User: The target is thioredoxin from Nonlabens: MSKFGELINTEKPVLLSFFTEWNEESQSMQDILKNVAATLGDQAKVIKINVDKNVELSNALRIKTLPTFILYKSGEMMWRQSGIQDGNALVTLLQQYS

The starting nanobody, numbered sequentially along the chain, is: EVQLVESGGGLVQPGGSLRLSCAASGVTSDVDEYGWFRQAPGKGREFVATHNVRRGSGRTNYADSVKGRFTISRDNAGNSVYLQMNSLRAEDTAVYYCLFELEFEDFPEVYDDYWGQGTQVTVSS

The two are predicted to dock like this:
């Protein structure tokens, strides 16, 4: 609880991206997410979570398909979507909560 | 906290060489990946070179446009990363940003990216 709360409880928007090494769609997002993070700089955090290494957290958040993205702002879930996402759409989304 | 400072940029003629440096401070957790991205005027930030330490078992990846011309490396202490740029072209003109990807101490394989503020490379005759 407090460890995850510290991860997402910031004034900046935090985008969580759930992936595995074995899932091609979630792996294809890795380079896109680096570009999203680079574009946003200090305005947002983009955090990548390996579901196979974080089973309890992933189950608590009901991660069923990959990739999955969850946006938090000040500890509150503001947005959630599964499947491949457009990098420019993610930048626009995160800027709205910056 | 973690700070990344790029240096080594400048004005160079086509065919010339530059060596970029990225000095990291405040790094207290394991580095999982490091690399370089660049942003040309009016364009998005693009991948140049990365080296994955843990997940990739030492894999180095280069953008197709720079393969054979650019080399990424890291000092033995691990606090500085370099980009050797040879045979420079006008299309290489950009602000170059270094990247460190760190693993969170309390979460296995949860990663956060840290970026520098950039160094300008201009390739012009």
């Amino acid at each position: 609880m407090s460890k995850f709360g510290e991860l997402i409880n910031t004034e900046k928007p935090v985008l969580l991206s759930f992936f595995t090494e074995w899932n091609e769609e979630s792996q294809s997002m890795q380079d896109i997410l680096k570009n999203v993070a680079a574009t946003l700089g200090d305005q947002a955090k983009v955090i990548k979570i390996n579901v196979d290494k974080n089973v309890e957290l992933s189950n608590a958040l009901r991660i069923k398909t990959l990739p999955t993205f969850i946006l938090y702002k000040s500890g509150e879930m503001m947005w959630r979507q599964s499947g491949i996402q457009d990098g420019n759409a993610l930048v626009t989304l995160l800027q709205q909560y910056s | 906290e973690v700070q990344l400072v790029e240096s080594g940029g400048g004005l160079v003629q086509p065919g010339g060489s530059l060596r970029l440096s990225c000095a990291a401070s405040g790094v207290t957790s394991d580095v999982d990946e490091y690399g370089w991205f660049r942003q040309a005027p009016g364009k998005g930030r693009e991948f140049v070179a990365t080296h994955n330490v843990r997940r990739g078992s030492g894999r180095t990846n280069y953008a197709d446009s720079v393969k054979g011309r650019f080399t990424i490396s890291r000092d033995n202490a691990g606090n500085s990363v370099y980009l050797q740029m040879n045979s420079l072209r006008a299309e290489d003109t950009a602000v170059y940003y270094c990247l460190f990807e760190l693993e969170f101490e309390d979460f296995p394989e949860v990663y956060d990216d840290y970026w520098g503020q950039g160094t300008q490379v201009t390739v012009s005759s």

All structures and binding outcomes here are predictions, with no measured affinities behind them.

What does E109R/Y111F do in the nanobody's CDR3? E109 hydrogen-bonds to target N50 and lies against K53, while Y111 touches target F19 and pairs backbones with K48.

Reply: The modelled interaction gets much weaker, and no reliable pose emerges. Arginine may be unwelcome beside target K53, though the two mutations are not separated here.

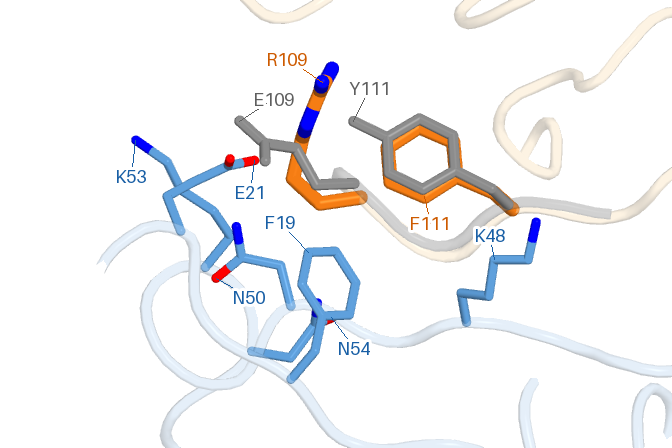
E109R/Y111F near target F19, K48, N50 and K53, with old side chains gray, new ones orange and target residues blue. Dashes in these pictures mark polar contacts in a single prediction; the text goes by what most predictions agree on, which may be fewer bonds.

User: And D106G/V110P? In CDR3, D106 rests on target K3 and V110 on I49.

Reply: This mutant is far less likely to bind, by the model, which cannot place it confidently. Proline may distort the stretch whose backbone pairs with target K48 and N50.

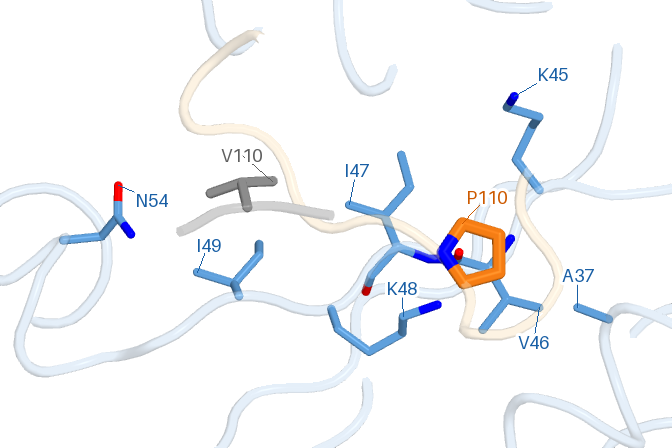
V110P, overlaid on the template's pose, near target I47, K48 and I49.

User: What about F104I/F107Y? F104 contacts target L7 and I47, and F107 contacts K3 and F4.

Reply: It comes out ahead in the prediction and becomes the template. I104 only grazes target L7, while Y107 keeps F4 and hydrogen-bonds to S2. The added hydroxyl may help, but either mutation could be responsible.

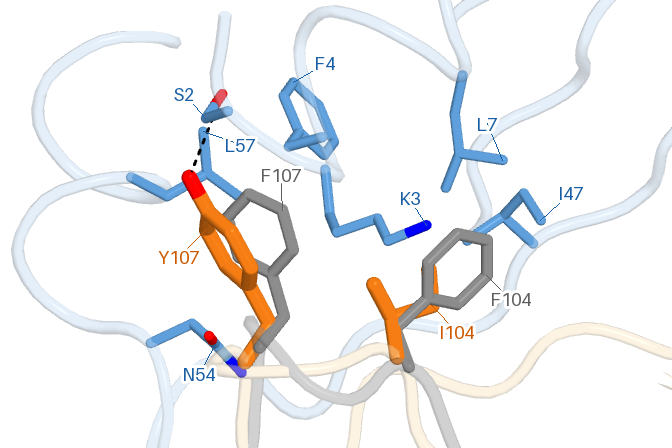
F104I/F107Y near target S2, F4, L7 and I47.

User: Next is R54Q/E105Y. R54, in CDR2, has no lasting contact, and E105 leans on target K3.

Reply: The modelled interaction weakens. Q54 also finds no partner, and Y105 hardly reaches target K3. Losing an acid near that lysine may be the cost.

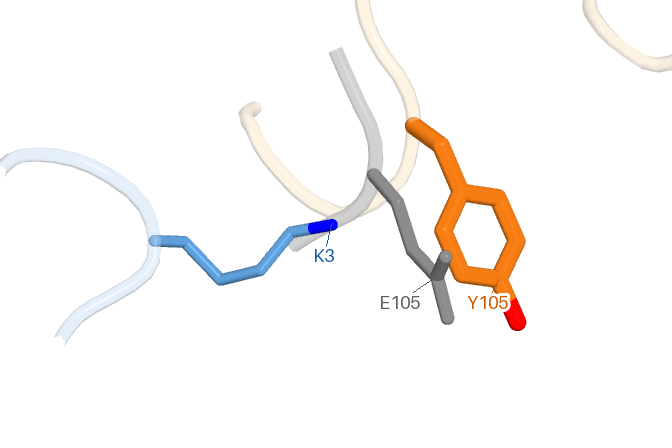
E105Y beside target K3.

User: How does E109P/V110P fare, changing the residues against target N50, K53 and I49?

Reply: It falls far behind in the prediction, with no dependable pose. Proline lacks a backbone NH and restricts the chain, so two in a row probably disrupt pairing with the target's strand.

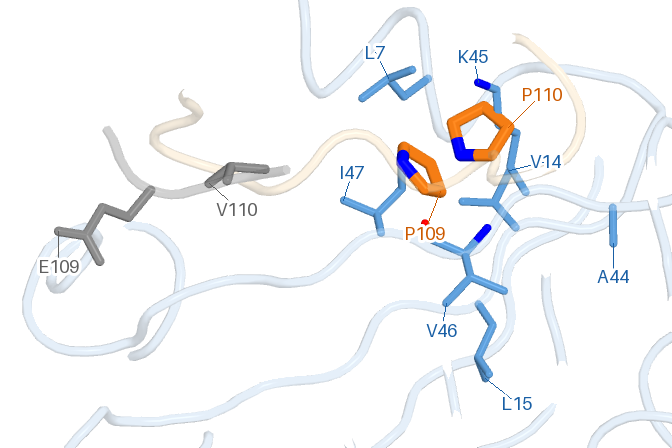
E109P/V110P, overlaid on the template's pose, near target L7, K45, V46 and I47.

User: And R55H/I104T? R55, in CDR2, hydrogen-bonds to target Q27, and I104 skims L7.

Reply: By the model, binding is less likely. H55 loses target Q27, probably because histidine is shorter, and T104 offers a more polar group to L7. A new salt bridge from nanobody D106 to target K3 does not compensate.

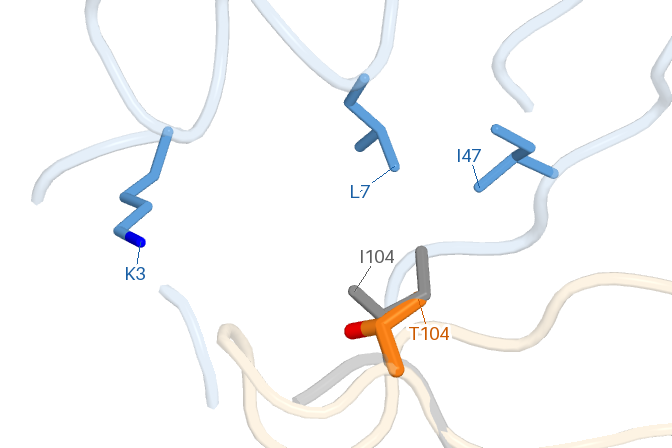
I104T near target K3, L7 and I47.

User: What of R54F/Y111E? R54 has no stable partner, while Y111 lies against target F19 and K48.

Reply: The modelled interaction gets far weaker, leaving the pose uncertain. Burying a charge beside target F19 is a plausible cause, although R54F may contribute.

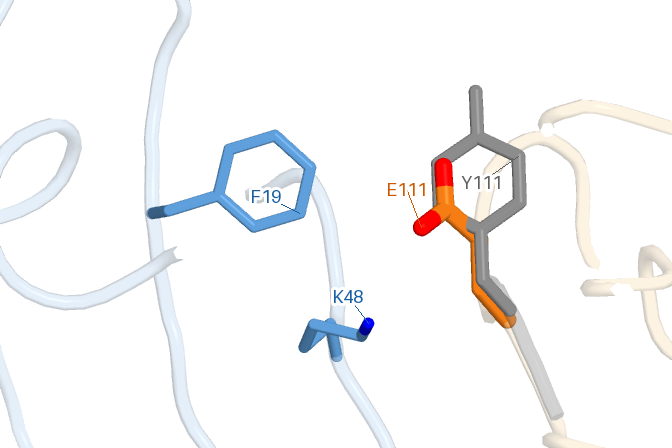
Y111E beside target F19 and K48.

User: Now Y107F/P108I. Y107 touches target S2 and F4, while P108 sits against K53 and hydrogen-bonds through its backbone to N54.

Reply: The mutant is much less likely to bind, by the model, and has no trustworthy pose. The starting design accommodates F107, so suspicion falls on P108I, whose branched side chain may not suit this bend.

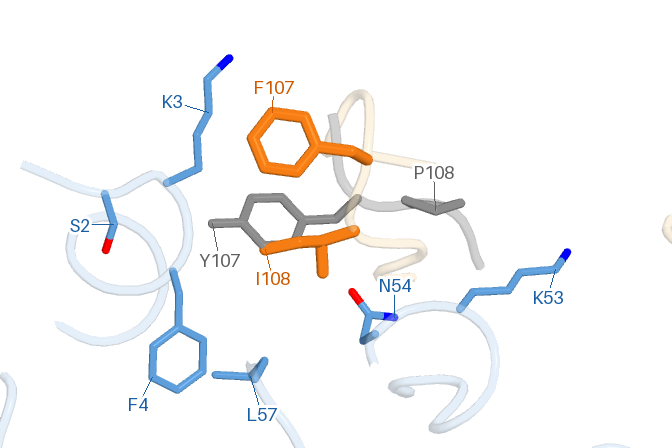
Y107F/P108I near target S2, F4, K53 and N54.

User: What happens with Y111F/D113N? Y111 contacts target F19 and K48, and the backbone of D113 hydrogen-bonds to K45.

Reply: The modelled interaction gets stronger, making this the template. F111 keeps the tyrosine's contacts, and N113 adds a hydrogen bond to the backbone of target V46, plausibly because an amide can donate where aspartate cannot. Tolerance of F111 here also points to E109R as the first mutant's problem.

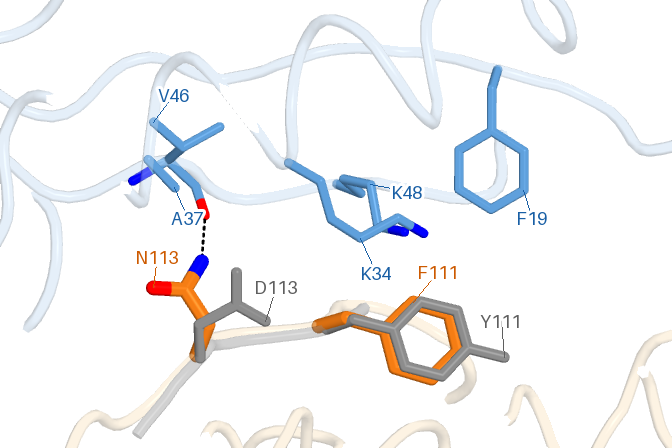
Y111F/D113N near target F19, V46 and K48.

User: And R54K/P108D? In this template, R54 forms a salt bridge with target E21, and P108 meets K53 and N54.

Reply: The prediction is about level, so the template stays. D108 preserves proline's contacts, and its charge may suit target K53. K54 lets go of target E21, but nanobody R55 takes over that salt bridge, perhaps offsetting the loss.

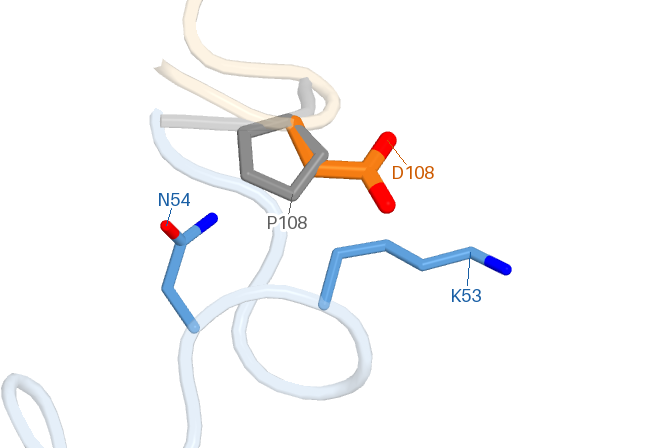
P108D beside target K53 and N54.

User: How about I104A/E109F? I104 brushes target K3, F4 and L7, and E109 holds N50 and K53.

Reply: It comes out far behind in the prediction, without a convincing pose. Phenylalanine cannot make glutamate's side-chain hydrogen bond to target N50, and alanine may be too short to reach L7.

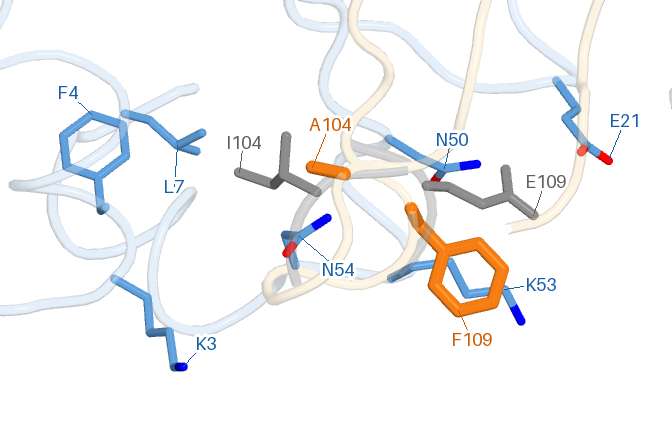
I104A/E109F near target L7, E21, N50 and K53.

User: What does Y107S/P108W do? Y107 rests on target F4, and P108 on K53.

Reply: Binding becomes far less likely, by the model, and no placement is reliable. Serine would cover little of target F4, while tryptophan, like isoleucine, may be too bulky at 108.

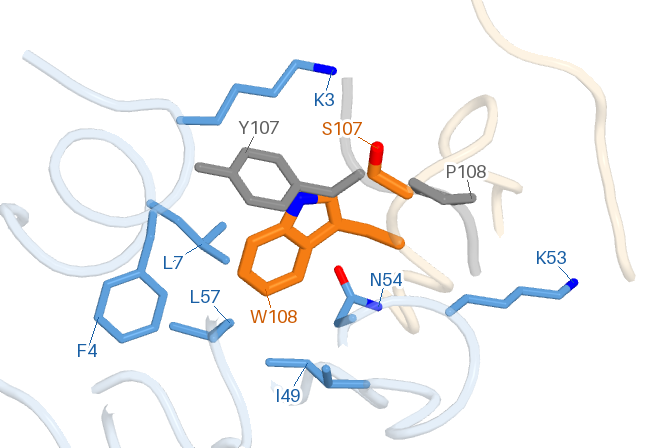
Y107S/P108W near target F4, K53 and N54.

User: And Y107W/F111V, where the old rings touch target F4 and target F19 and K48, respectively?

Reply: The modelled interaction is essentially unchanged, and the template is kept. W107 spans target F4 and L57. V111 loses F19 but retains its packing and backbone bond with K48. A gain may cancel a loss, or neither may matter much.

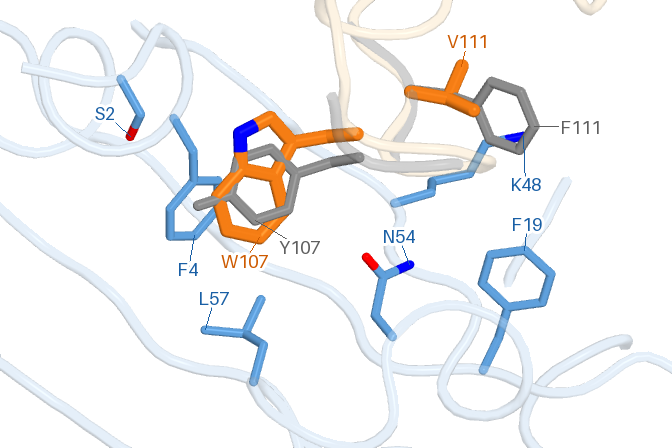
Y107W/F111V near target F4, F19, K48 and L57.

User: What about Y107F/E109I? Y107 contacts target F4, and E109 bonds to N50 alongside K53.

Reply: The prediction puts it far behind, with no credible pose. Since F107 is tolerated at the start, E109I is the likelier cause. Glutamate seems to suit target N50 and K53 despite the like charge of nearby E21.

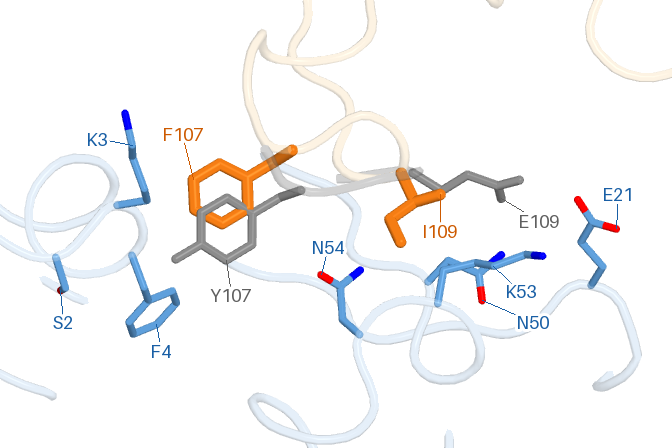
Y107F/E109I near target F4, E21, N50 and K53.

User: Next is E101R/D112Q in CDR3. E101 forms a salt bridge with target K48, and D112 forms one with K45 while touching I47.

Reply: The modelled interaction gets much weaker. R101 puts a positive charge beside target K48, and Q112 makes only glancing contacts around K45. Both salt bridges disappear, suggesting that this lysine-rich strand needs acidic partners.

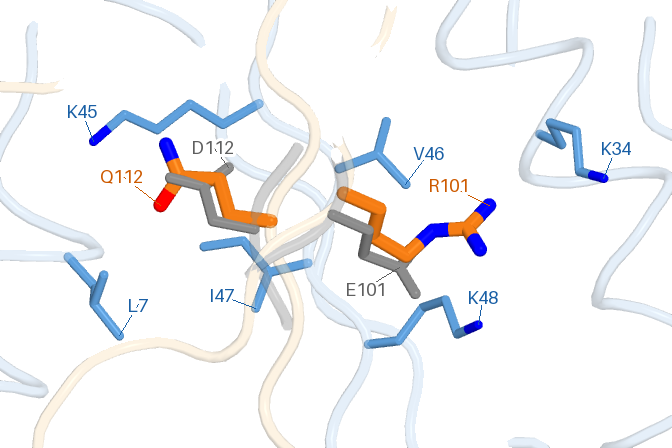
E101R/D112Q near target K45, I47 and K48.

User: And D30R/Y107L? D30, in CDR1, has no persistent contact, and Y107 lies on target F4.

Reply: This mutant is more likely to bind, by the model, and becomes the template. L107 settles against target K3, while R30 stays unengaged. Nanobody D32 gains a salt bridge to target K48, and L99 packs against K34. The benefit may be indirect, and neither mutation can be credited alone.

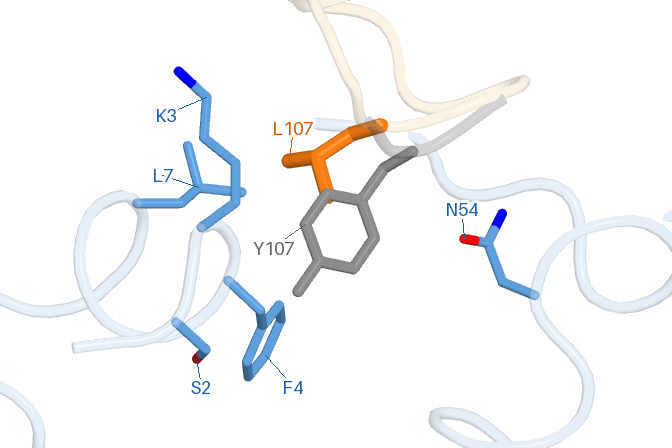
Y107L near target K3, F4 and L7.

User: What does R54N/E103R do? R54 lies against target E21 in a salt bridge, while E103 in CDR3 has no regular partner.

Reply: It comes out behind in the prediction. Neither new residue holds the target, and nanobody D32 loses its bridge to target K48. Short, neutral asparagine probably cannot replace arginine at E21, and R103 adds positive charge near a lysine-rich surface.

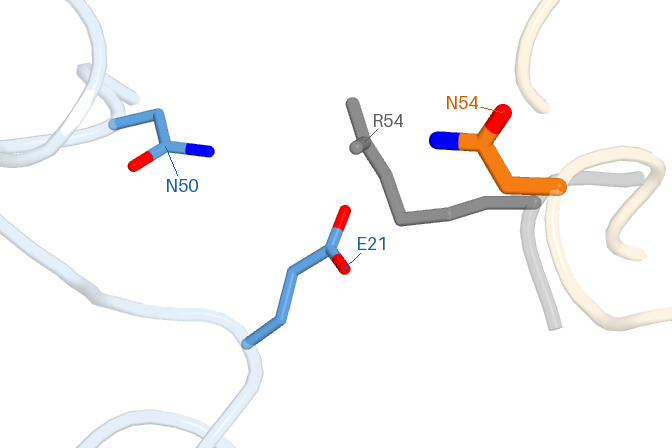
R54N near target E21 and N50.

User: And R54S/N113L? R54 pairs with target E21, and N113 hydrogen-bonds to K34 and the backbone of V46.

Reply: The modelled interaction is weaker. S54 loses target E21, L113 merely rests against K34, and nanobody E101 loses its salt bridge to that lysine. These lost polar contacts probably account for the drop.

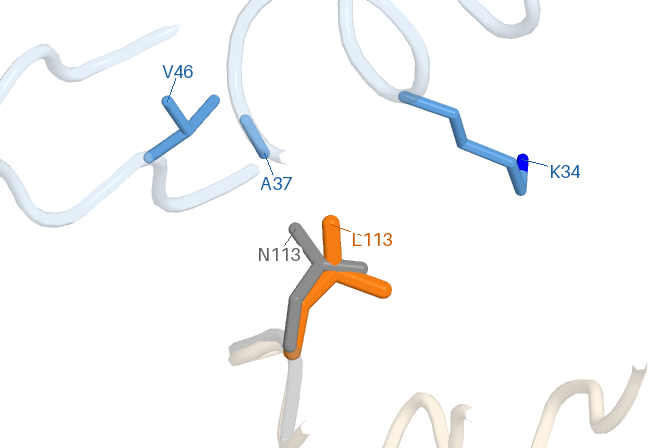
N113L near target K34, A37 and V46.

User: Which design is best overall, and what does this target want?

Reply: The best carries D30R/F104I/F107L/Y111F/D113N. It comes out far ahead of the start in the prediction, with a confidently modelled interface.

Its sequence is: EVQLVESGGGLVQPGGSLRLSCAASGVTSRVDEYGWFRQAPGKGREFVATHNVRRGSGRTNYADSVKGRFTISRDNAGNSVYLQMNSLRAEDTAVYYCLFELEIEDLPEVFDNYWGQGTQVTVSS

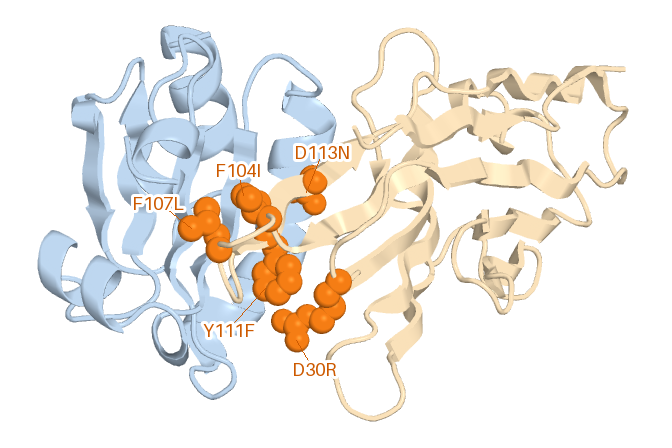
The final complex, with the target pale blue, the nanobody pale orange and side chains that differ from the start as orange spheres.

The predictions favor a CDR3 that runs along the target's strand, with the backbones of nanobody 109 and 111 bonded to target N50 and K48. They favor glutamate at 109, valine at 110, a hydrophobic residue at 111 and asparagine at 113. Every mutant replacing E109 or V110 falls far behind, though each carries a second mutation.

Around that core, they favor acids at nanobody 32, 33, 101 and 112 facing target K34, K45 and K48, and arginines at 54 and 55 for target E21 and Q27. Nanobody I104 and a sizeable hydrophobic residue at 107 cover the target's first helix, while framework F37, R45 and W115 lie against target A38.

The predictions argue against proline at 109 or 110, bulky hydrophobic residues at 108, a charge at 111, and removing the acids that face the target's lysines.